The binder covers a surface of the HTH LytTR-type domain-containing protein that is built mostly from β-strands, where aliphatic side chains lie among polar and acidic ones, along with a few loop residues. All structures and binding effects described here are computed, and none is measured experimentally.

Target sequence: MKFKLLINPKKDEFVQAQVHQENNFTQELKNFVLTNGNSNQLLVYDDKDAITLSLDEIALITIIDDKTYAICNDQKQYRIKKRIYQLAEELPKHFWRINKSSIVNRYQISRFEETQTAGVNIIMKNGLTDYVSRRCFAKIRKELS

Starting binder, a 63-residue minibinder: QPLTPIILLLQLQRAENPGDGPAGAREAFEELERLAAEGDPEAQEALRIYRRMRERRERRRRQ

A model of the two together, with the target as the first chain:
């Protein structure tokens, strides 16, 4: 792929990519451009509309109907076109994997709650709850100590 | 603050997992039904998603 940079301070700025087909490269490029390379933002979708979401607004990332969503502090949802394992690798350290399907923003946690079966639930400030796997809870306990 | 249909849906999804679910799954379902009956399009969509997820899960258990 060839790269060309044009500098013209009198024209509107844009990025154009000429490719044969949409693929992982074009998705990562779109994410980088729309977030302006800002690691505190995430490319998400409200229906078909691509928007950038501040990570501070996210309470939980989870799978609903086989699709990945960001659930915000105000309880709004946005589609993320990435898998949970990709997000677990890319997100800052204050985003904790809590089970196979979910990642939480630690700053939006209200409390942990022991269940009757000796399991652990997490309660988010926005009222959302989820379970915490034993493996993930062991890691989280080290972060809290 | 009141729970939105998406949060109610997640409570229902969590209640069906092994290990442990949040209390109030029945209440969450009844609230979704009430909101959908009142015409809330997000609640109607949440119920459709819930039914689809249950059907998928039931098919997997039979196989």

The binder's first helix initially lies against target I64, I71, L128 and D130. Its N-terminal loop meets target Q75, and its third helix faces the target's acidic loop residues D65 and D66. All mutations are in the binder, and each design is compared with the current lead, which is at first the starting sequence.

## Design 1: T4I+M53Y+R60K

Binder T4, in the loop, hydrogen-bonds to target Q75. In helix 3, M53 grazes target D65 and R60 has no stable partner. Predicted affinity is lower with these mutations. No reliable complex is obtained, and although the threonine hydroxyl may be missed, its share cannot be separated from the other changes.

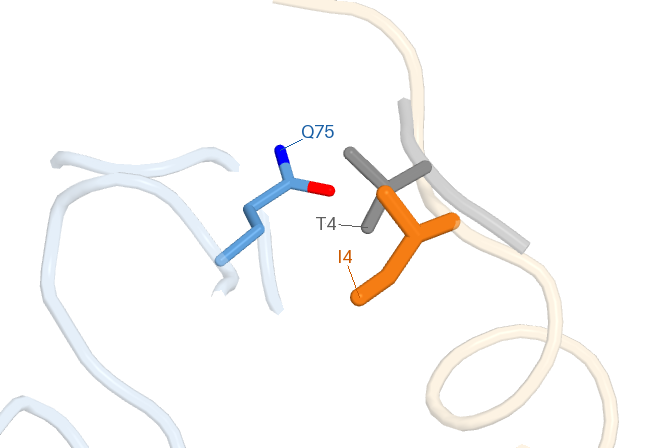
T4I beside target Q75, with the old side chain in gray, the new one in orange and target residues in blue. In every panel, a dashed line is a polar contact in that particular model; the text follows the consensus of the predictions, so the two can differ.

## Design 2: R14L+G19F+E31Y

Binder R14, in helix 1, forms a salt bridge with target D130. Loop residue G19 brushes target T117, while E31 in helix 2 makes no persistent contact. The combination is predicted to weaken binding greatly. The binder cannot be placed with confidence, plausibly because leucine offers the aspartate no countercharge.

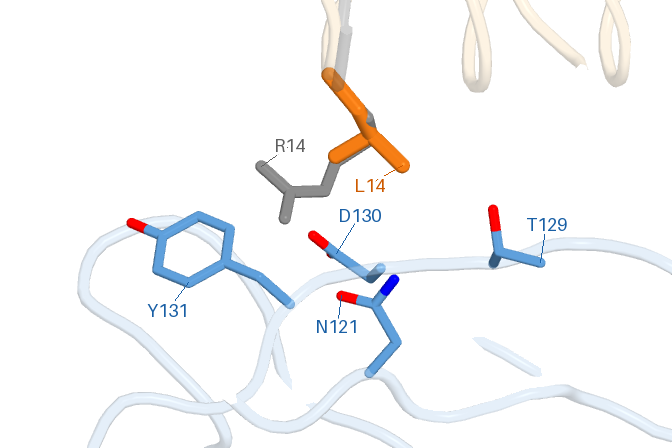
R14L superimposed on the earlier pose, with target N121, T129, D130 and Y131.

## Design 3: N17Y+D20N

Binder N17, in helix 1, lightly touches target Y131, and loop residue D20 hydrogen-bonds to target T115. Predicted affinity is essentially unchanged, and the pair is not retained. Y17 rests against target Y131, whereas N20 loses T115 and only skims Y131, so the gain and loss may cancel.

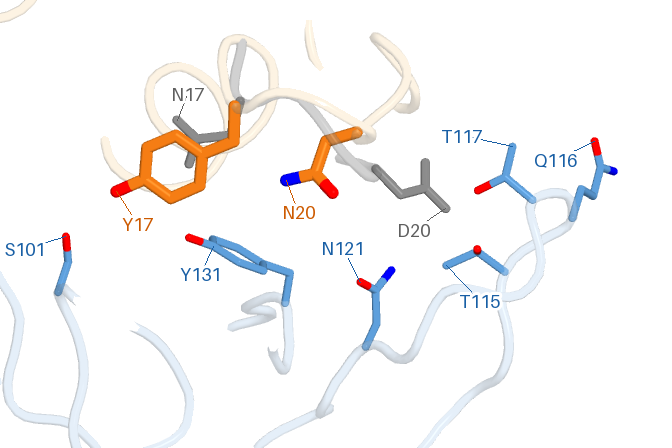
N17Y+D20N with target S101, T115, Q116, T117, N121 and Y131.

## Design 4: I7A+N17E+P18T

Along binder helix 1, I7 lies against target Q75 and L128, N17 grazes target Y131, and P18 has no regular contact. This design is superior by the score and becomes the current lead. A7 and E17 make only marginal contacts, but T18 now sits against target Y131, and binder R14 adds hydrogen bonds to target T62 and S102. Removing a helical proline may help this segment settle, though no mutation is tested alone.

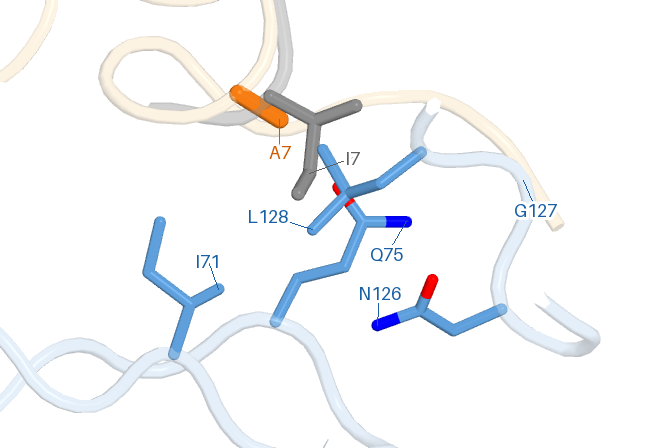
I7A with target I71, Q75, N126, G127 and L128.

## Design 5: I6R+Q13S+R14L

In binder helix 1, I6 rests on target I64 and Q77, Q13 hydrogen-bonds to the target I63 backbone, and R14 engages target T62, S102, D130 and Y131. The replacements are computed to be unfavorable. No dependable pose emerges, and either a charge at a partly nonpolar site or the loss of polar contacts could be responsible.

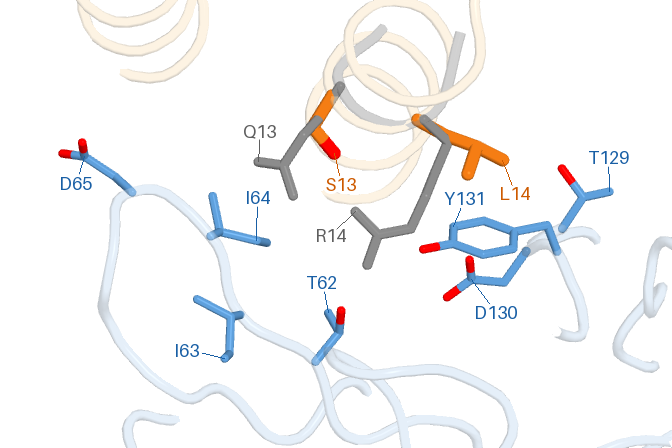
Q13S+R14L overlaid on the earlier pose, near target T62, I63, D130 and Y131.

## Design 6: T4S+A7I+R14H

Binder T4 hydrogen-bonds to target Q75, A7 brushes target Q75 and L128, and R14 pairs with target D130. Predicted affinity is much lower. The binding mode becomes uncertain, perhaps because histidine, shorter than arginine and mostly neutral, is a poor partner for the aspartate.

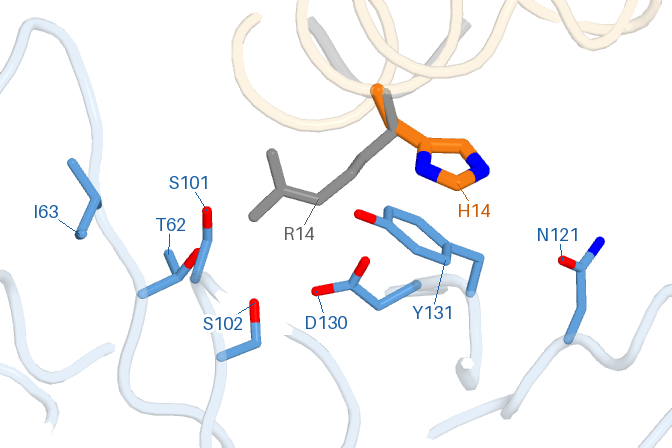
R14H placed on the earlier pose, near target T62, S102, D130 and Y131.

## Design 7: Q11I+R14L

Binder Q11, in helix 1, hydrogen-bonds to the backbone and side chain of target T129, beside the salt bridge from binder R14 to target D130. The design is far inferior by the score and has no well-defined pose. Neither aliphatic side chain can form hydrogen bonds, which probably leaves these polar target groups unsatisfied.

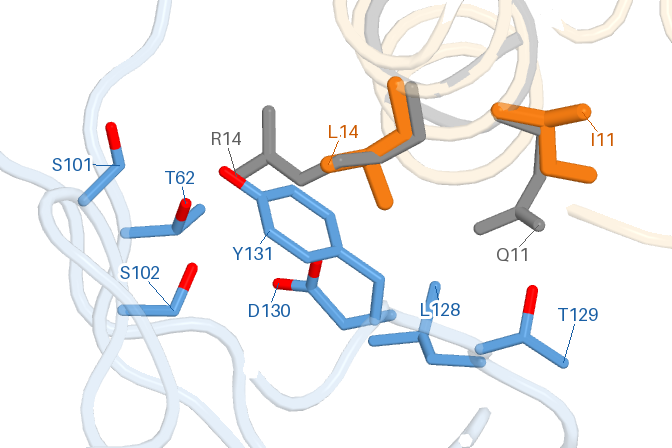
Q11I+R14L superimposed on the earlier pose, near target T62, S102, T129 and D130.

## Design 8: R14V

Only binder R14 changes here, the residue that hydrogen-bonds to target T62 and S102 and pairs with D130. Valine is predicted to weaken binding sharply. No reliable pose remains, suggesting that the current lead depends on this polar network. Valine's low helix propensity may add to the cost.

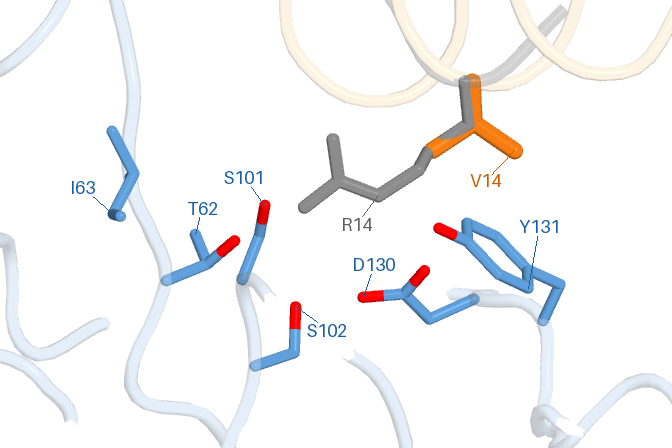
R14V overlaid on the earlier pose, near target T62, S102, D130 and Y131.

## Design 9: R14L

Leucine alone replaces binder R14, the partner of target T62, S102 and D130. The mutation is computed to be strongly unfavorable, and the complex is again unresolved. Because leucine suits helices well, lost charge and hydrogen bonding are a likelier explanation than a destabilized helix.

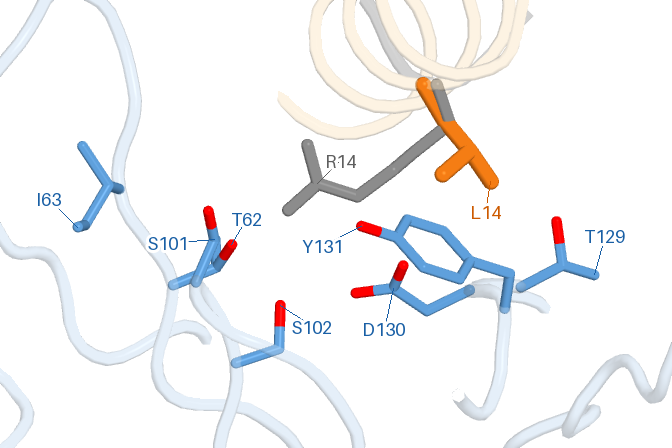
R14L placed on the earlier pose, near target T62, S102, T129 and D130.

## Design 10: Q1H+I6V

The binder's terminal Q1 skims target N73, D74, Q75 and N126, and I6 contacts target I64 and Q77. The design is equivalent by the score, so the current lead stands. H1 has no lasting contact and V6 keeps only Q77, while binder L3 gains packing against target G127, possibly in compensation.

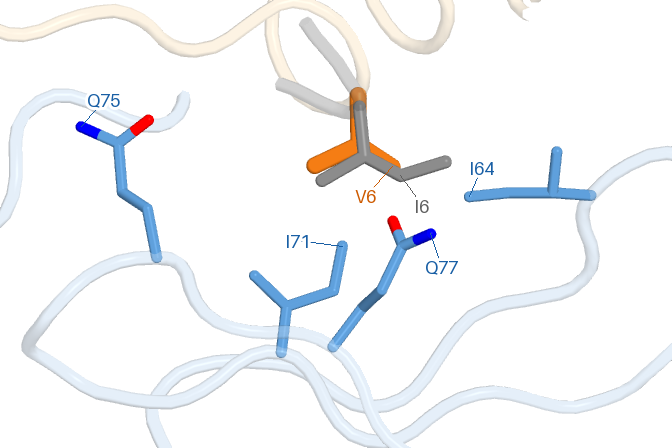
I6V with target I64, I71, Q75 and Q77.

## Design 11: I6E+L10S+E42Y

In binder helix 1, I6 lies on target I64 and Q77, and L10 on target T62. E42, in helix 3, just reaches target Q77. Together the mutations give far lower predicted affinity. No trustworthy pose results, probably because glutamate and serine strip the first helix of nonpolar contact surface.

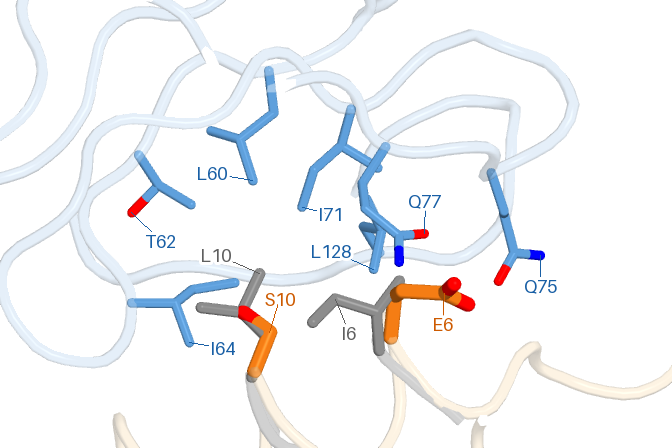
I6E+L10S superimposed on the earlier pose, near target T62, I64, I71, Q77 and L128.

## Design 12: Q13S+R14L

Binder Q13 hydrogen-bonds to the target I63 backbone, and R14 to target T62 and S102. This pair is predicted to weaken binding substantially. The binder's placement is uncertain, as with R14L alone. The contacts do not explain why design 5, which also carries I6R, loses less.

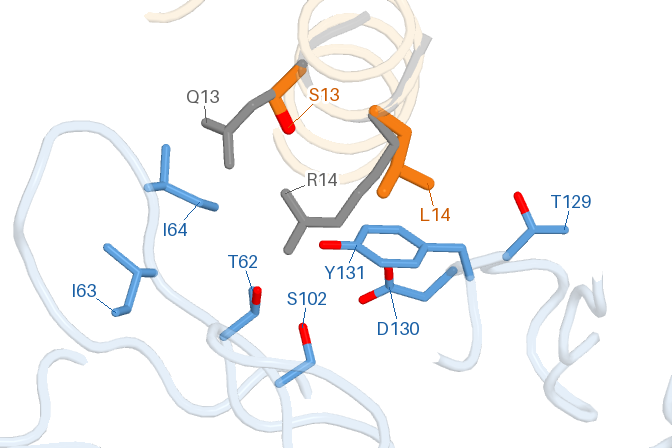
Q13S+R14L overlaid on the earlier pose, near target T62, I63, S102 and D130.

## Design 13: A7S+L10A

Binder A7 lightly touches target Q75 and L128, and L10 rests against target T62. The double mutation is computed to be highly unfavorable, with no dependable complex. As in design 11, the loss of leucine's bulk is a plausible cause, although position 10 never changes alone.

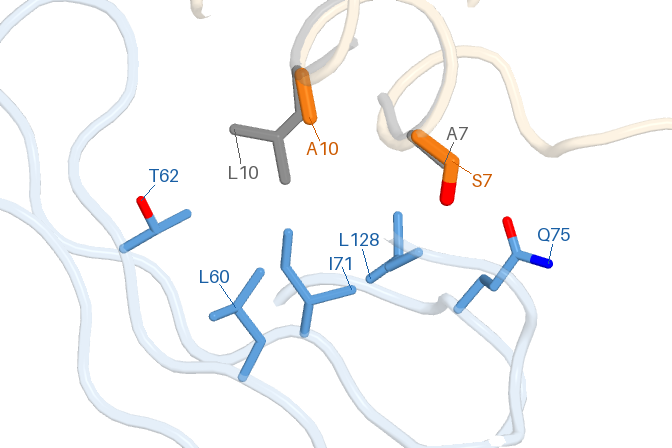
A7S+L10A placed on the earlier pose, with target L60, T62, I71, Q75 and L128.

## Design 14: Q1G+I6L+R14A

Binder Q1 brushes the target around Q75, I6 contacts target I64 and Q77, and R14 links target T62, S102 and D130. Predicted affinity is markedly lower. The pose is undetermined, most likely because alanine cannot maintain the polar contacts of arginine.

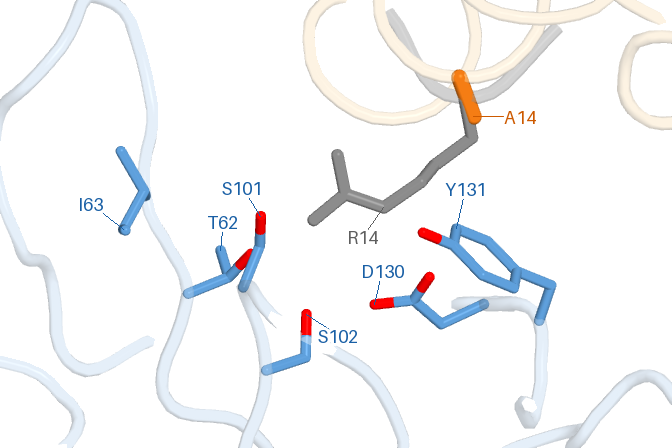
R14A superimposed on the earlier pose, near target T62, S102, D130 and Y131.

## Design 15: I6V

Binder I6, which lies against target I64 and Q77, is shortened by one carbon. The mutation is computed to be neutral and is not carried forward. As in design 10, V6 keeps target Q77 and binder L3 meets target G127, suggesting that a smaller aliphatic residue is tolerated and that Q1H contributes little.

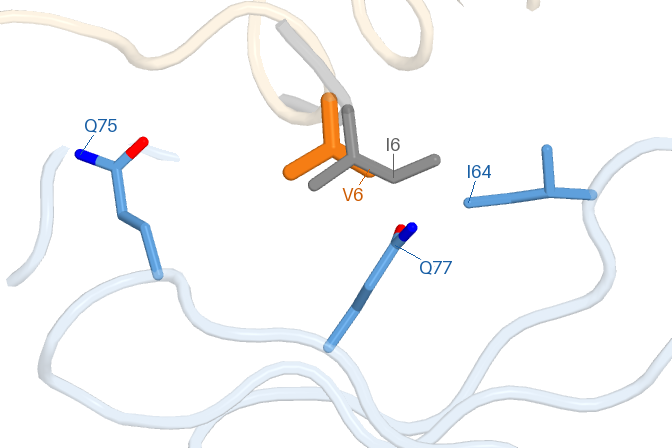
I6V with target I64, Q75 and Q77.

## Design 16: A7L+R14K

Binder A7 grazes target Q75 and L128, while R14 bonds with target T62, S102 and D130. Predicted affinity stays about level, and the current lead is kept. K14 preserves those hydrogen bonds and the salt bridge, which suggests that a long cationic side chain is the essential feature. L7 lies against target I71, Q75 and L128, and binder L10 and Q11 also gain packing on L128, without net benefit.

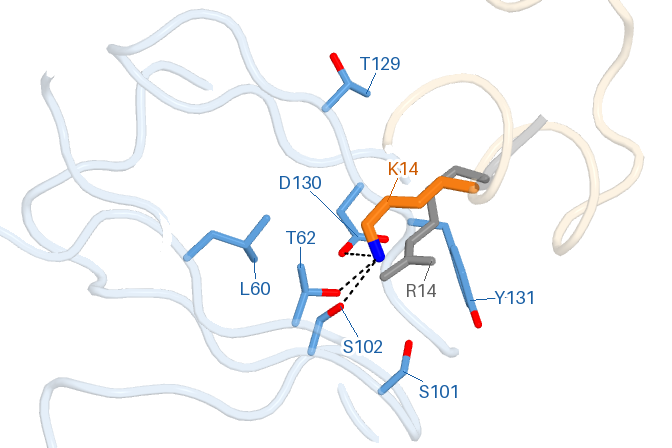
R14K with target T62, S101, S102, D130 and Y131.

## Design 17: Q13K

Lysine replaces binder Q13, which hydrogen-bonds to the target I63 backbone. Predicted affinity is much higher, and this design becomes the current lead. K13 hydrogen-bonds to target T62 and S101 and lies along I63. Its reach and charge probably suit these hydroxyl groups near the acidic target D130.

Neighboring contacts also rearrange. Binder I6 trades target I64 for I71 and Q75, L10 moves from target T62 to I71, and T4 loses its backbone hydrogen bond to target Q75. Binder R14 now hydrogen-bonds to target N121 and no longer forms its salt bridge.

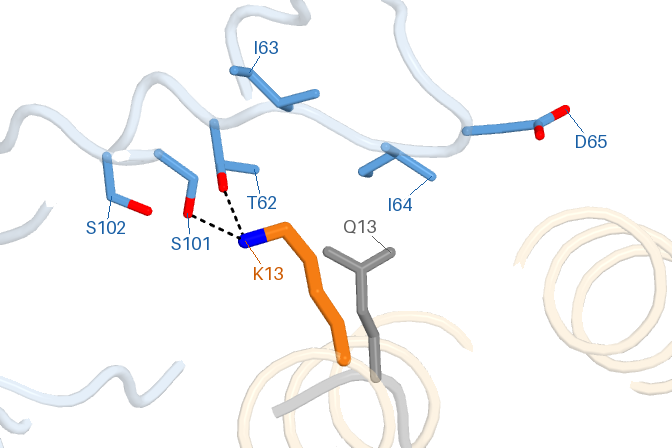
Q13K with target T62, I63, I64, D65, S101 and S102.

## Design 18: I6L+R14A

Binder I6 contacts target I71, Q75 and Q77, while R14 hydrogen-bonds to target N121 and rests on D130 and Y131. The pair is predicted to strengthen binding and is adopted into the current lead. L6 extends the packing to target L128, and A14 only skims D130 and Y131. Binder K13 gains a hydrogen bond to the target I63 backbone, and L10 loses target I71.

Both mutations also appear in the unfavorable design 14, which carries Q1G and lacks K13. Lysine has probably taken over the polar site, making arginine dispensable, but the gain cannot be assigned to either mutation individually.

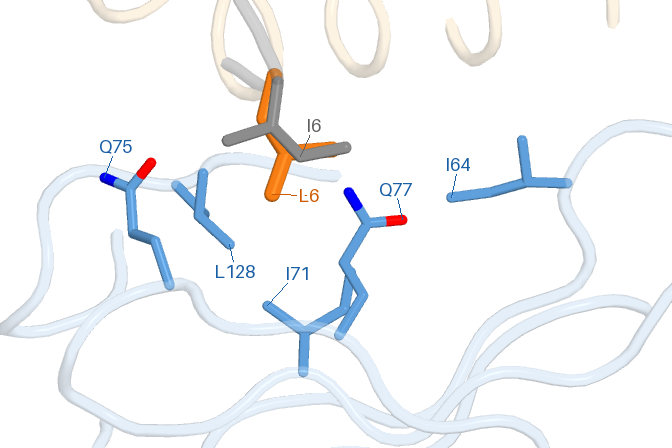
I6L with target I64, I71, Q75, Q77 and L128.

## Design 19: L6F+K13R+R56N

Binder L6 sits among target I71, Q75, Q77 and L128, and K13 hydrogen-bonds to target T62, S101 and the I63 backbone. R56, in helix 3, forms salt bridges with target D65 and D66. The design is inferior by the score and is not retained.

The pose shifts, with F6 on target I64 and Q77 and N56 out of stable contact. R13 keeps target T62 and I63, exchanges S101 for S102 and pairs with D130. The binder's N-terminal loop gains contacts with target Q75 and G127, but L10 loses target L128, and E17 its hydrogen bonds to target S101 and Y131. These losses and the missing R56 salt bridges may outweigh the gains.

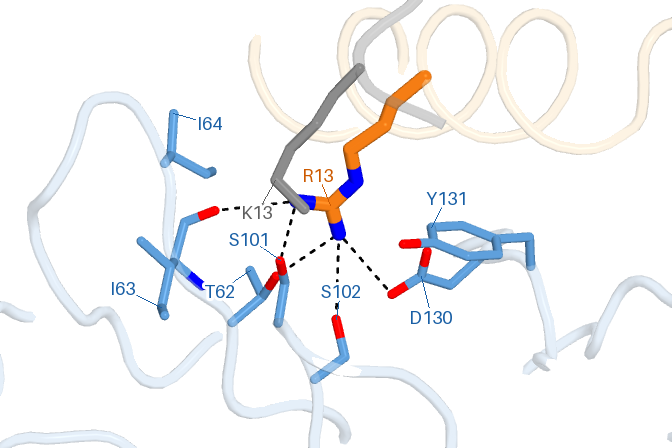
K13R with target T62, I63, S101, S102 and D130.

## Overall best design and target preferences

Design 18 is the best overall, with far higher predicted affinity than the start and a confidently modelled interface. It carries I6L+I7A+Q13K+R14A+N17E+P18T.

Final sequence: QPLTPLALLLQLKAAEETGDGPAGAREAFEELERLAAEGDPEAQEALRIYRRMRERRERRRRQ

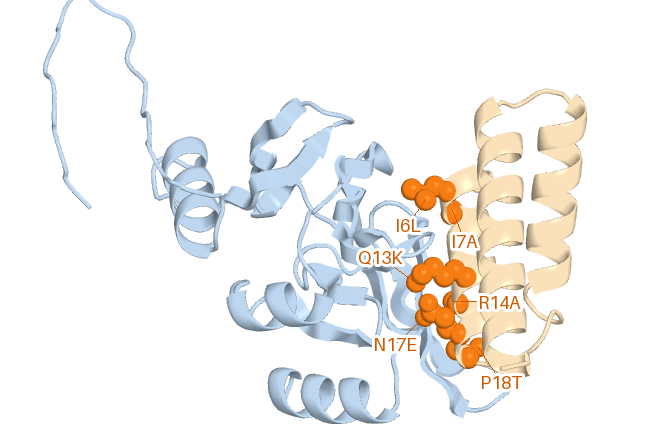
The final complex, with the target in pale blue, the binder in pale orange and side chains that differ from the start as orange spheres.

The predictions favor a long cationic side chain on binder helix 1, directed at the polar site around target T62, S101, S102 and D130. Lysine at position 13 serves best among the arrangements tested. Without it, position 14 appears to need arginine or lysine, whereas with it alanine is accepted.

They also favor aliphatic residues at binder positions 6 and 10, where leucines together cover target I64, I71 and L128. Position 7 can be small. On either side, binder T4 hydrogen-bonds to target Q75, E17 hydrogen-bonds to target S101 and Y131, and T18 rests on Y131. In helix 3, binder R52, R56 and R60 complement target D65 and D66, with M53 against D65, though none is tested individually.

The clearest change to avoid is leaving the polar site without a cation. On the weaker evidence of combined mutations, the predictions also disfavor a charge at binder position 6, a small residue at position 10 and the loss of arginine at position 56.